The target was an ESAT-6-like protein from Eubacteriales, possibly a single domain of it: MADSIKISTQVLLDTATKVRNCNTNMDAKLQDIMKTMKDLDATWKSDAATAIIANMNALQPEFERYKTIVESYAKFLEKSAQSYEQTEQSVQTYADQFK

The starting design was a 63-residue minibinder: EKKPTPEEFARKFRRLMEAFRSLNEETSEELRSILRELAENSDEEIARIARAMLKAYDKIMRQ

The predicted pose of the binder on its target:
Amino acid sequence: MADSIKISTQVLLDTATKVRNCNTNMDAKLQDIMKTMKDLDATWKSDAATAIIANMNALQPEFERYKTIVESYAKFLEKSAQSYEQTEQSVQTYADQFK
Amino acid sequence: EKKPTPEEFARKFRRLMEAFRSLNEETSEELRSILRELAENSDEEIARIARAMLKAYDKIMRQ
């Protein structure tokens, strides 16, 4: 029983870390793409290039939405892991209150 | 640093636009893979949670 609870807790915490790494990886890739785009815009100035960059900038809110979803998923997994560390009576209360 | 030809510039921009558009799908598949692995390698209670998270994610992303 205790060993099963411990293993479940660690799996959930490890998964929360992997989920948060999705945000770190995405943010690094997005920053690199945006920087390269701005460097190209500084080199090539035309109405077509300006319009393309404006369209890419309009996608920024969508990436922020992804980061918010991913963070709530990581927090959900951590909360679940916290539930498994509590005593038997607390585990049942936990499942009913999990949000 | 030399100024690129119009053709070179257009090619680089197209590749950056393609990378930018595909980033959402790449990160979504990474997240789905993590949750799928959790569902496959855990007891039924945790697997149910992982499957519910997968279903909710797909529903959210379709909006």

The site was a largely nonpolar, helical face of the target, running from Trp44 in a loop, past Met37, Ile33 and Leu30, to Val19, Tyr73 and Tyr84. The binder laid two helices along it. Nothing was measured in the laboratory: all structures were predicted, and each effect was judged from a computed interface score. Every mutant was built on, and compared with, the best design so far, called the current lead.

The mutant K3R, P4I, P6K scored below the starting design. At the tip of the binder's first helix, Pro6 had rested on target Trp44, while Lys3 and Pro4 only grazed the target. The mutant could not be placed with confidence, so no single change could be blamed.

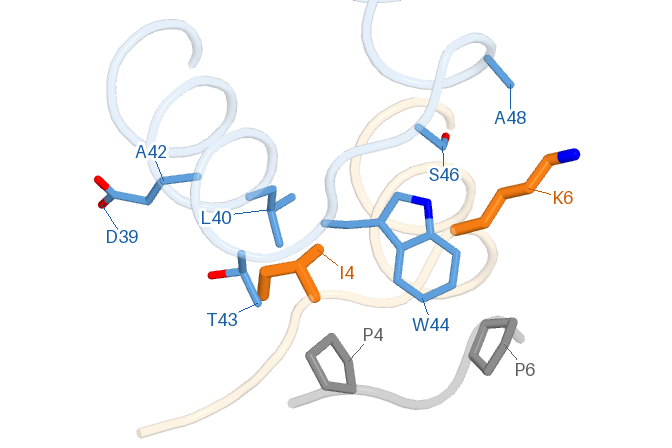
P6K and P4I overlaid on the earlier pose near target Thr43 and Trp44, with old side chains gray, new ones orange and target residues blue. Each close-up shows one of several predicted models, with close polar atoms joined by dashes; the text follows the consensus of the predictions, so the two can differ.

Predicted affinity was also lower with F20W, E30V and I60V, which gave no reliable pose. Binder Phe20 had sat among target Leu30, Ile33, Met56, Leu59 and Phe63, where a larger indole might not fit. The other changes, however, also altered contacts, with target Cys22 and Ile69.

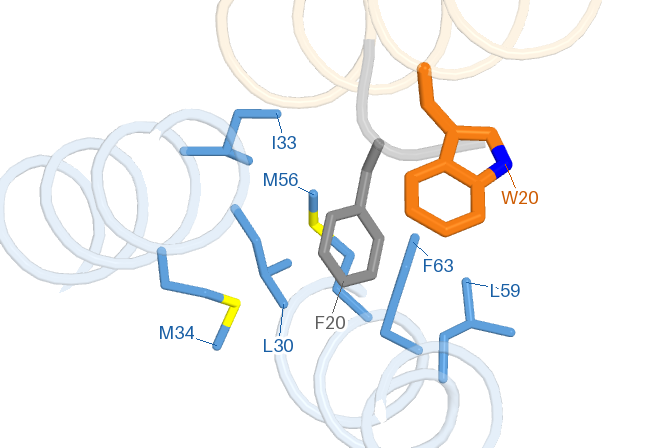
F20W overlaid on the earlier pose among target Leu30, Ile33, Met56 and Phe63.

Combining L16I with I46H proved inferior by the score, and the binding mode became uncertain. Binder Leu16 had lain against target Thr36 and Met37, and binder Ile46 against target Ser8, Leu12 and Tyr84. Either earlier branching at position 16 or a polar ring at 46 could have disturbed this packing.

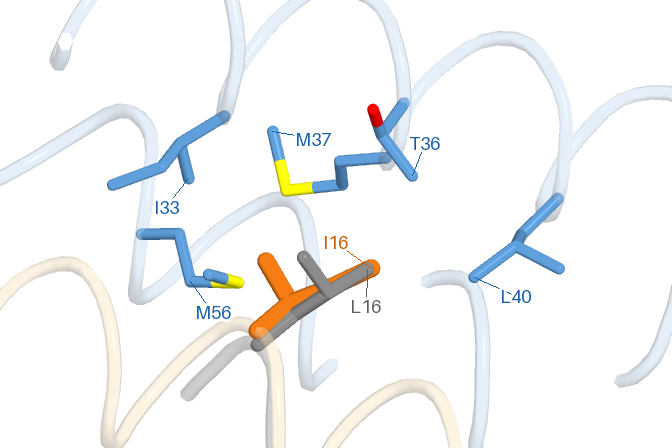
L16I overlaid on the earlier pose beside target Thr36 and Met37.

L35V alone scored below the current lead. The leucine, in the first helix, had packed against target Tyr73. Valine is shorter and less suited to helices, a plausible explanation that could not be checked without a dependable model of the complex.

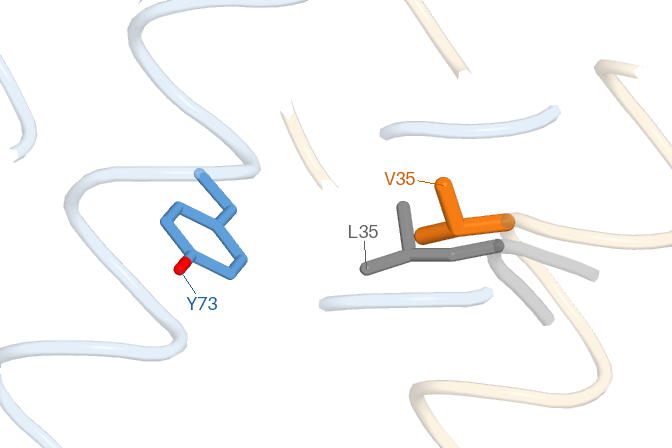
L35V beside target Tyr73.

With N24D, predicted affinity was lower. Binder Asn24 had touched target Phe63, and aspartate keeps that shape while adding a negative charge. The charge may have been unwelcome beside an aromatic ring and near target Glu62, though the mutant's pose was unresolved.

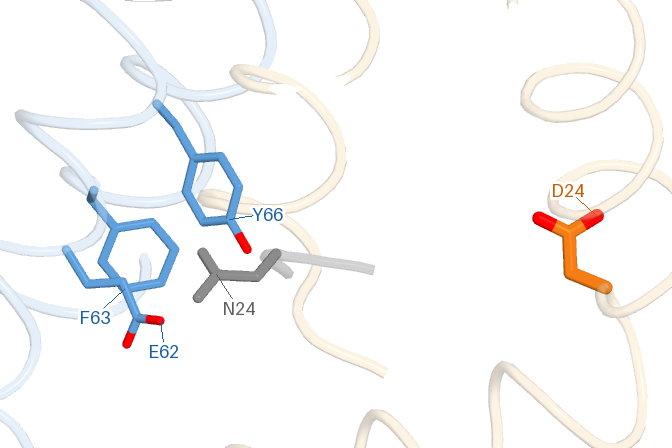
N24D overlaid on the earlier pose near target Glu62, Phe63 and Tyr66.

The pair E37S and A56V was inferior by the score. Binder Glu37 and Ala56 had made only glancing contact with target Lys18 and Tyr73, respectively. No trustworthy pose emerged, and such marginal contacts did little to explain the decline.

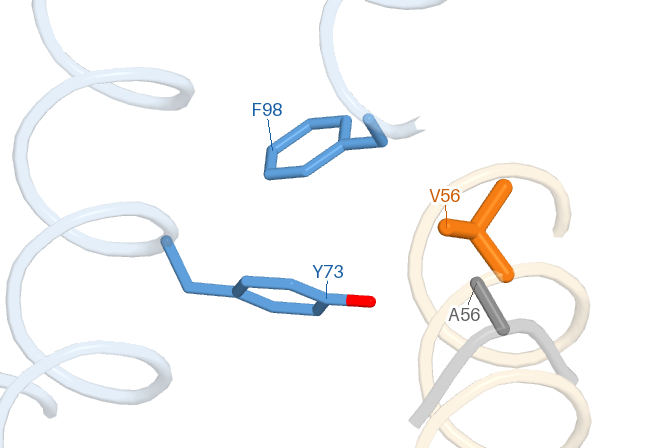
A56V near target Tyr73 and Phe98.

A56S scored above the starting design and became the current lead. Where alanine in the second helix had merely brushed target Tyr73, serine formed a hydrogen bond to it. As the only change, the added hydroxyl was the likely source of the gain, supplying a polar partner with very little extra bulk.

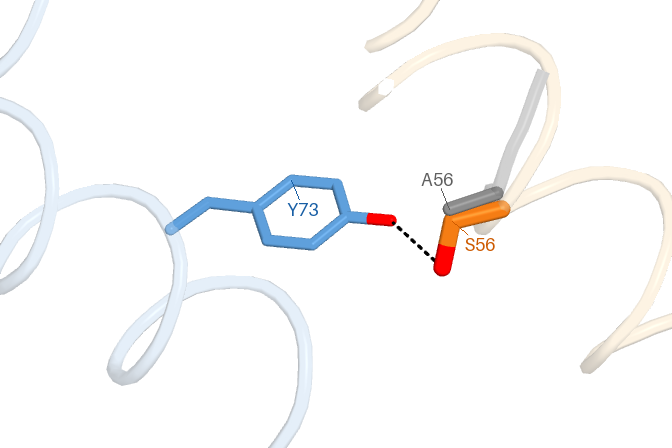
A56S beside target Tyr73.

I46V left predicted affinity essentially unchanged and was not adopted. In the current lead, Ile46 contacted target Ser8 and Leu12, whereas valine contacted Leu12 and Tyr84. The common contact with Leu12 suggested that either branched, nonpolar side chain sufficed.

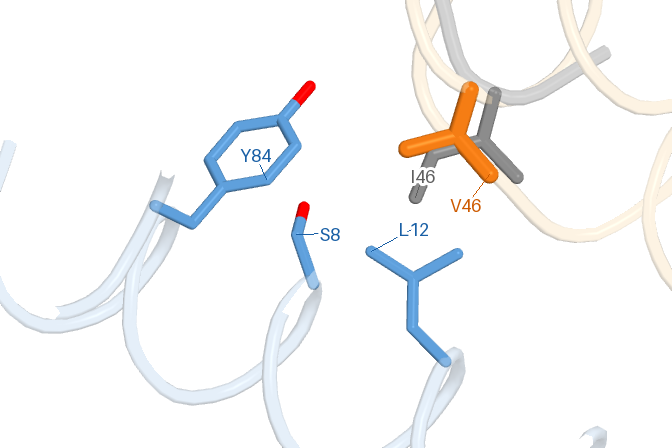
I46V among target Ser8, Leu12 and Tyr84.

The mutant A19L, M53A scored far below the current lead. Binder Met53 had spanned target Tyr73, Phe76 and Leu77. Alanine lost Leu77 and the backbone hydrogen bond to Tyr73, while binder Leu19 found no stable partner. A new salt bridge from binder Glu26 to target Lys29 did not compensate. Underfilling the patch around position 53 was a plausible cause, but was not tested alone.

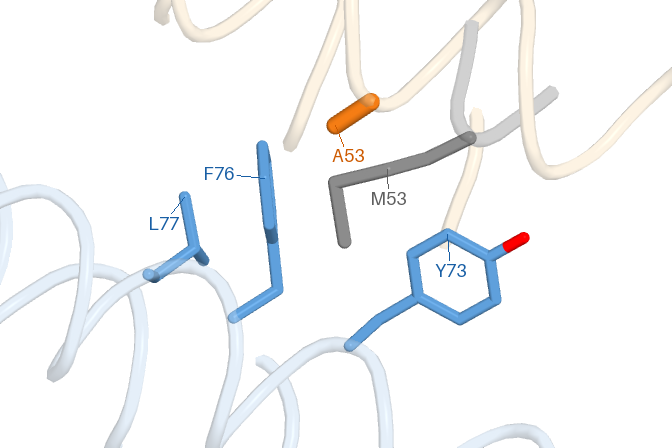
M53A against target Tyr73, Phe76 and Leu77.

Together, E30R, I46V and Y57F were superior by the score, and all three were carried forward. Binder Arg30 still packed against target Cys22, but lost the glutamate's hydrogen bond to Asn25 and approached the like-charged Lys29. Binder Val46 held on to target Leu12, and Phe57 retained target Tyr73 while releasing Tyr66 and Ile69. Elsewhere, binder Leu16, Asn24 and Thr27 gained packing on target Ile33, Tyr66 and Cys22, respectively. Since I46V had been neutral alone, the benefit probably involved the other changes, perhaps through a resettling of the first helix.

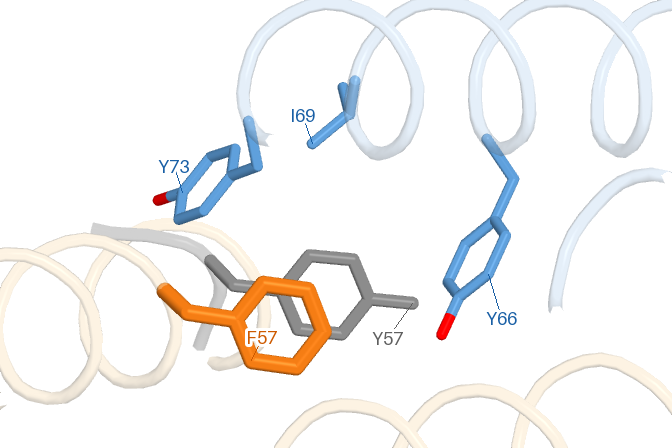
Y57F near target Tyr66, Ile69 and Tyr73.

Introducing P6L and T27F lowered predicted affinity. Binder Leu6 met target Trp44 as proline had. Binder Phe27 kept the threonine's contacts with target Cys22, Met26 and Tyr66 and added Asn25 and Lys29, while binder Met61 lost target Ile69. The contacts gave no clear explanation, and broader packing evidently did not guarantee a better score.

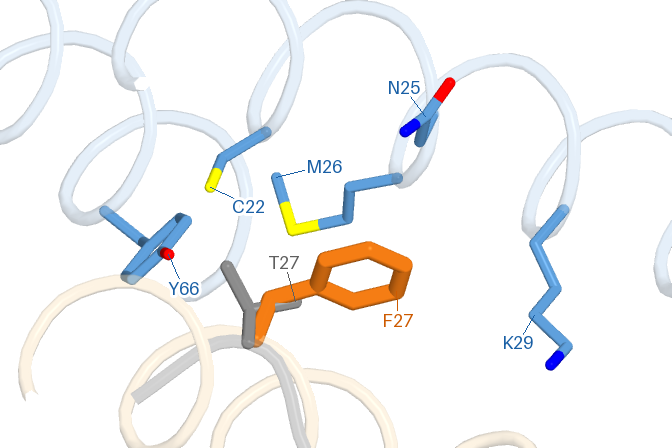
T27F among target Cys22, Met26, Lys29 and Tyr66.

F13A, L16V and F20L, which shrank three side chains along the first helix, scored below the current lead. Binder Phe13 had covered a broad patch including target Met37, Leu40, Ala49 and Ile52, of which alanine reached only Ile52. Binder Val16 hardly reached the target, and Leu20 lost target Leu30. The combined loss of nonpolar packing probably accounted for the result.

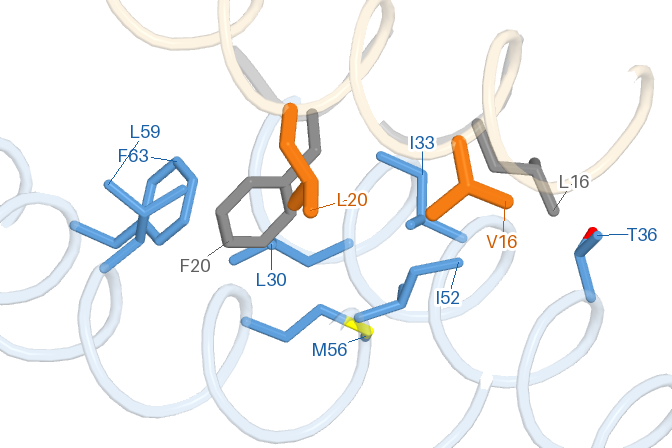
F20L and L16V near target Leu30, Ile33, Thr36 and Met56.

Predicted affinity was much lower for S28W, I34F and L35M, and no convincing complex was modelled. Binder Ser28 had hydrogen-bonded to target Tyr66, Ile34 had packed against target Lys18 and Val19, and Leu35 had skimmed target Tyr73. Two new rings may have crowded this stretch, one of them also removing the serine's hydroxyl.

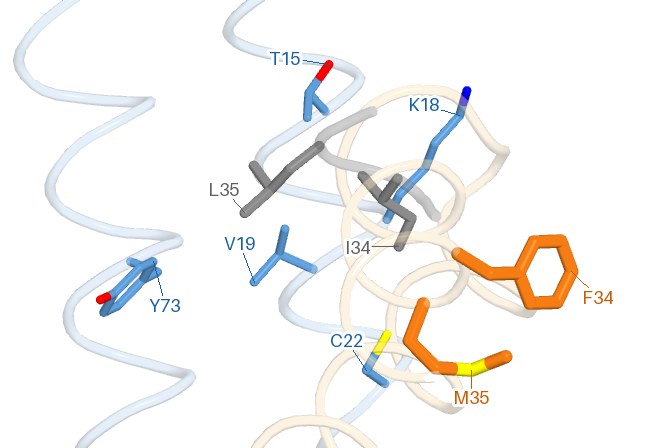
I34F and L35M overlaid on the earlier pose near target Lys18, Val19 and Tyr73.

The mutant P6E, K12R, D43W was markedly inferior by the score and lacked a credible pose. Binder Asp43, in the loop between the helices, had hydrogen-bonded to target Ser8 and Tyr84, a role tryptophan would struggle to reproduce. The other changes, at positions facing target Trp44 and Leu40, could also have contributed.

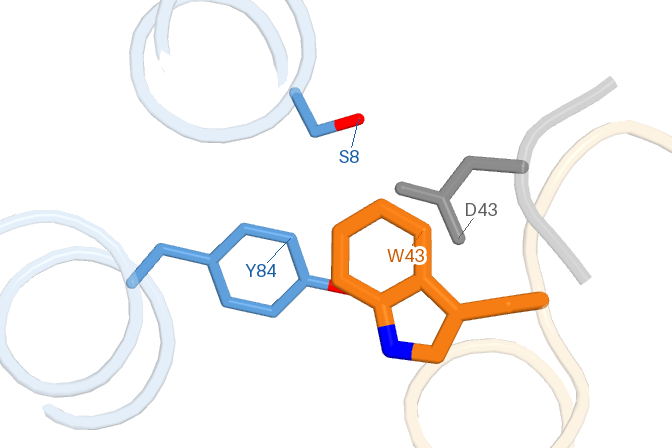
D43W overlaid on the earlier pose beside target Ser8 and Tyr84.

L23F with N24D scored far below the current lead, leaving the binder's placement uncertain. Binder Leu23 had fitted among target Met26, Lys29, Leu30 and Phe63, and Asn24 by now touched both Phe63 and Tyr66. N24D had already been unfavorable alone, so the rigid ring at position 23 could not be judged separately.

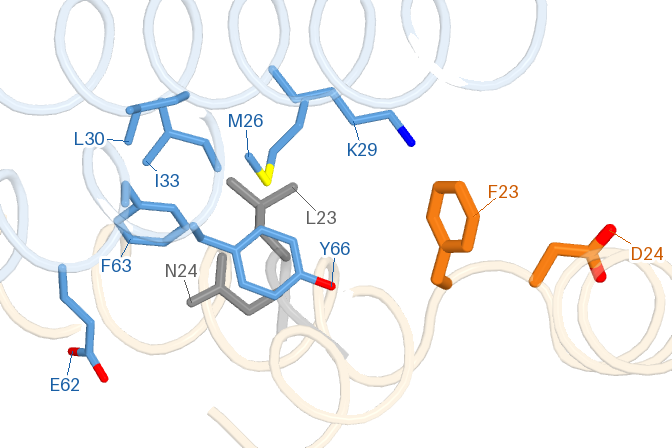
L23F and N24D overlaid on the earlier pose near target Met26, Leu30, Phe63 and Tyr66.

Pairing A19L with N24D likewise gave much lower predicted affinity and no reliable pose. Binder Ala19 had only grazed target Ile33. Every mutant carrying Asp24 had scored poorly, consistent with a penalty for negative charge there, whereas Leu19 was never examined alone.

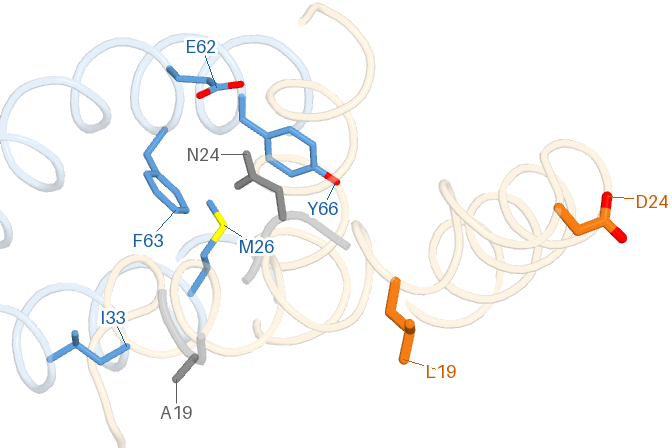
N24D and A19L overlaid on the earlier pose near target Ile33, Glu62 and Tyr66.

K2L with F13Y was superior by the score and became the current lead. Binder position 2 had no persistent target contact before or after. Binder Tyr13 preserved the aromatic packing on target Met37, Leu40, Ala49 and Ile52, but gave up Asp41 and Ile53. Far away, binder Lys55 gained a salt bridge to target Glu88. The local contacts did not explain the gain, and neither change was isolated.

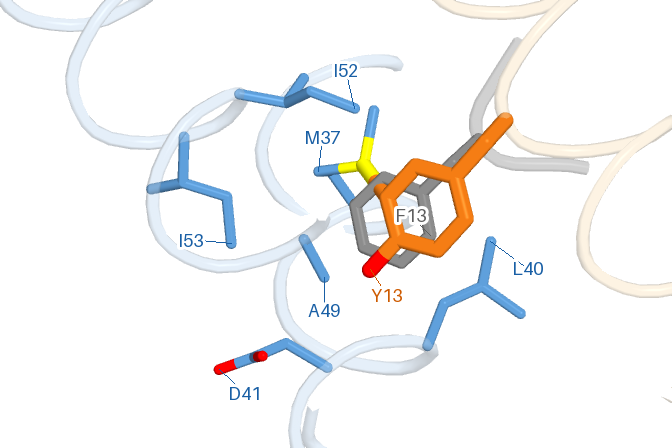
F13Y among target Met37, Leu40, Ala49 and Ile52.

The combination E26K, L31F, Q63N scored far below the current lead. Binder Phe31 added target Val70 and Tyr73 to the leucine's contact with Val19. However, binder Lys26 lost the glutamate's faint contact with target Lys29, and Asn63 lost the glutamine's hydrogen bond to target Lys99. The salt bridge to target Glu88 also disappeared. Charge repulsion, crowding by the ring and lost polar contacts were all possible causes.

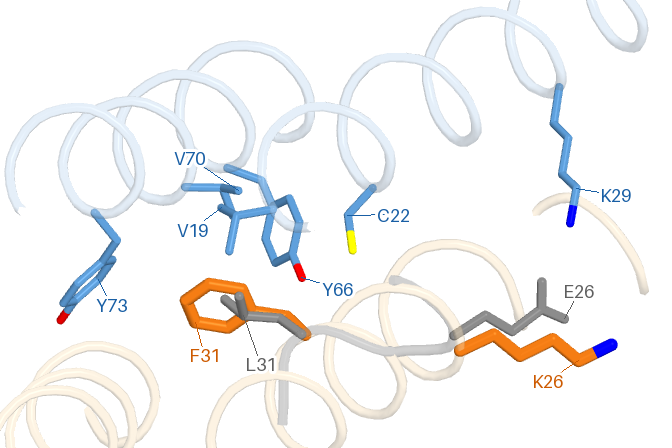
L31F and E26K near target Val19, Lys29, Val70 and Tyr73.

With T5A and N24I, predicted affinity was higher, and both changes were kept. Binder Ala5 packed against target Trp44, where threonine had made no lasting contact. Binder Ile24 stayed on target Tyr66, although the Phe63 contact and backbone hydrogen bond were lost, as was the distant salt bridge to target Glu88. Nonpolar side chains may have suited these two aromatic neighbors, but the credit could not be divided.

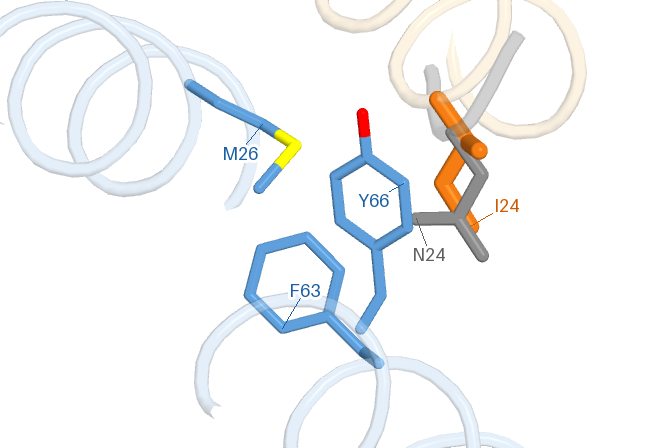
N24I near target Met26, Phe63 and Tyr66.

That mutant was the best design overall, scoring far above the start with a confidently predicted interface. It carried K2L, T5A, F13Y, N24I, E30R, I46V, A56S and Y57F: ELKPAPEEFARKYRRLMEAFRSLIEETSERLRSILRELAENSDEEVARIARAMLKSFDKIMRQ

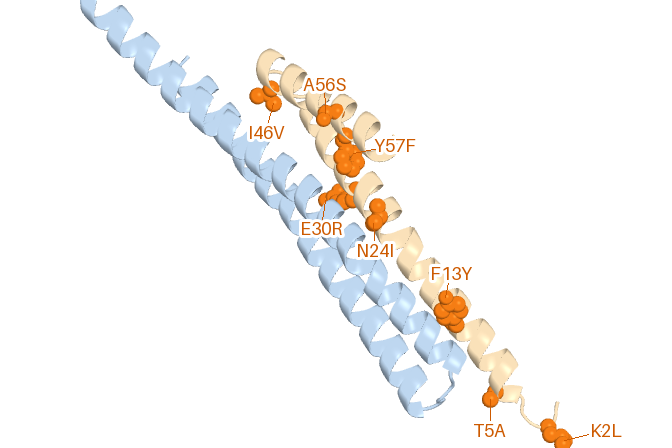
The final complex, with the target pale blue, the binder pale orange and side chains that differ from the start as orange spheres.

The predictions favored a long nonpolar stripe on the binder's first helix: Phe9 against target Leu40 and Trp44, an aromatic residue at 13 against Met37 and Ile52, Leu16 against Ile33, and Phe20 and Leu23 around Leu30. Binder Leu31 and Ile34 extended this stripe to target Val19, while position 24 suited an uncharged side chain beside target Tyr66. On the second helix, the favored arrangement was valine or isoleucine at 46 against target Leu12, with Met53 and Phe57 around target Tyr73. Small polar groups complemented the packing, with binder Ser28, Asp43 and Ser56 hydrogen-bonding to target Tyr66, Tyr84 and Tyr73, respectively. Of these, only Ser56 was shown to raise the score alone.

The clearest changes to avoid were aspartate at binder position 24 and valine at 35. The predictions also disfavored shrinking the main nonpolar anchors and placing larger rings at positions 20, 23, 27, 28, 31, 34 or 43, although that evidence came entirely from mutants with several changes.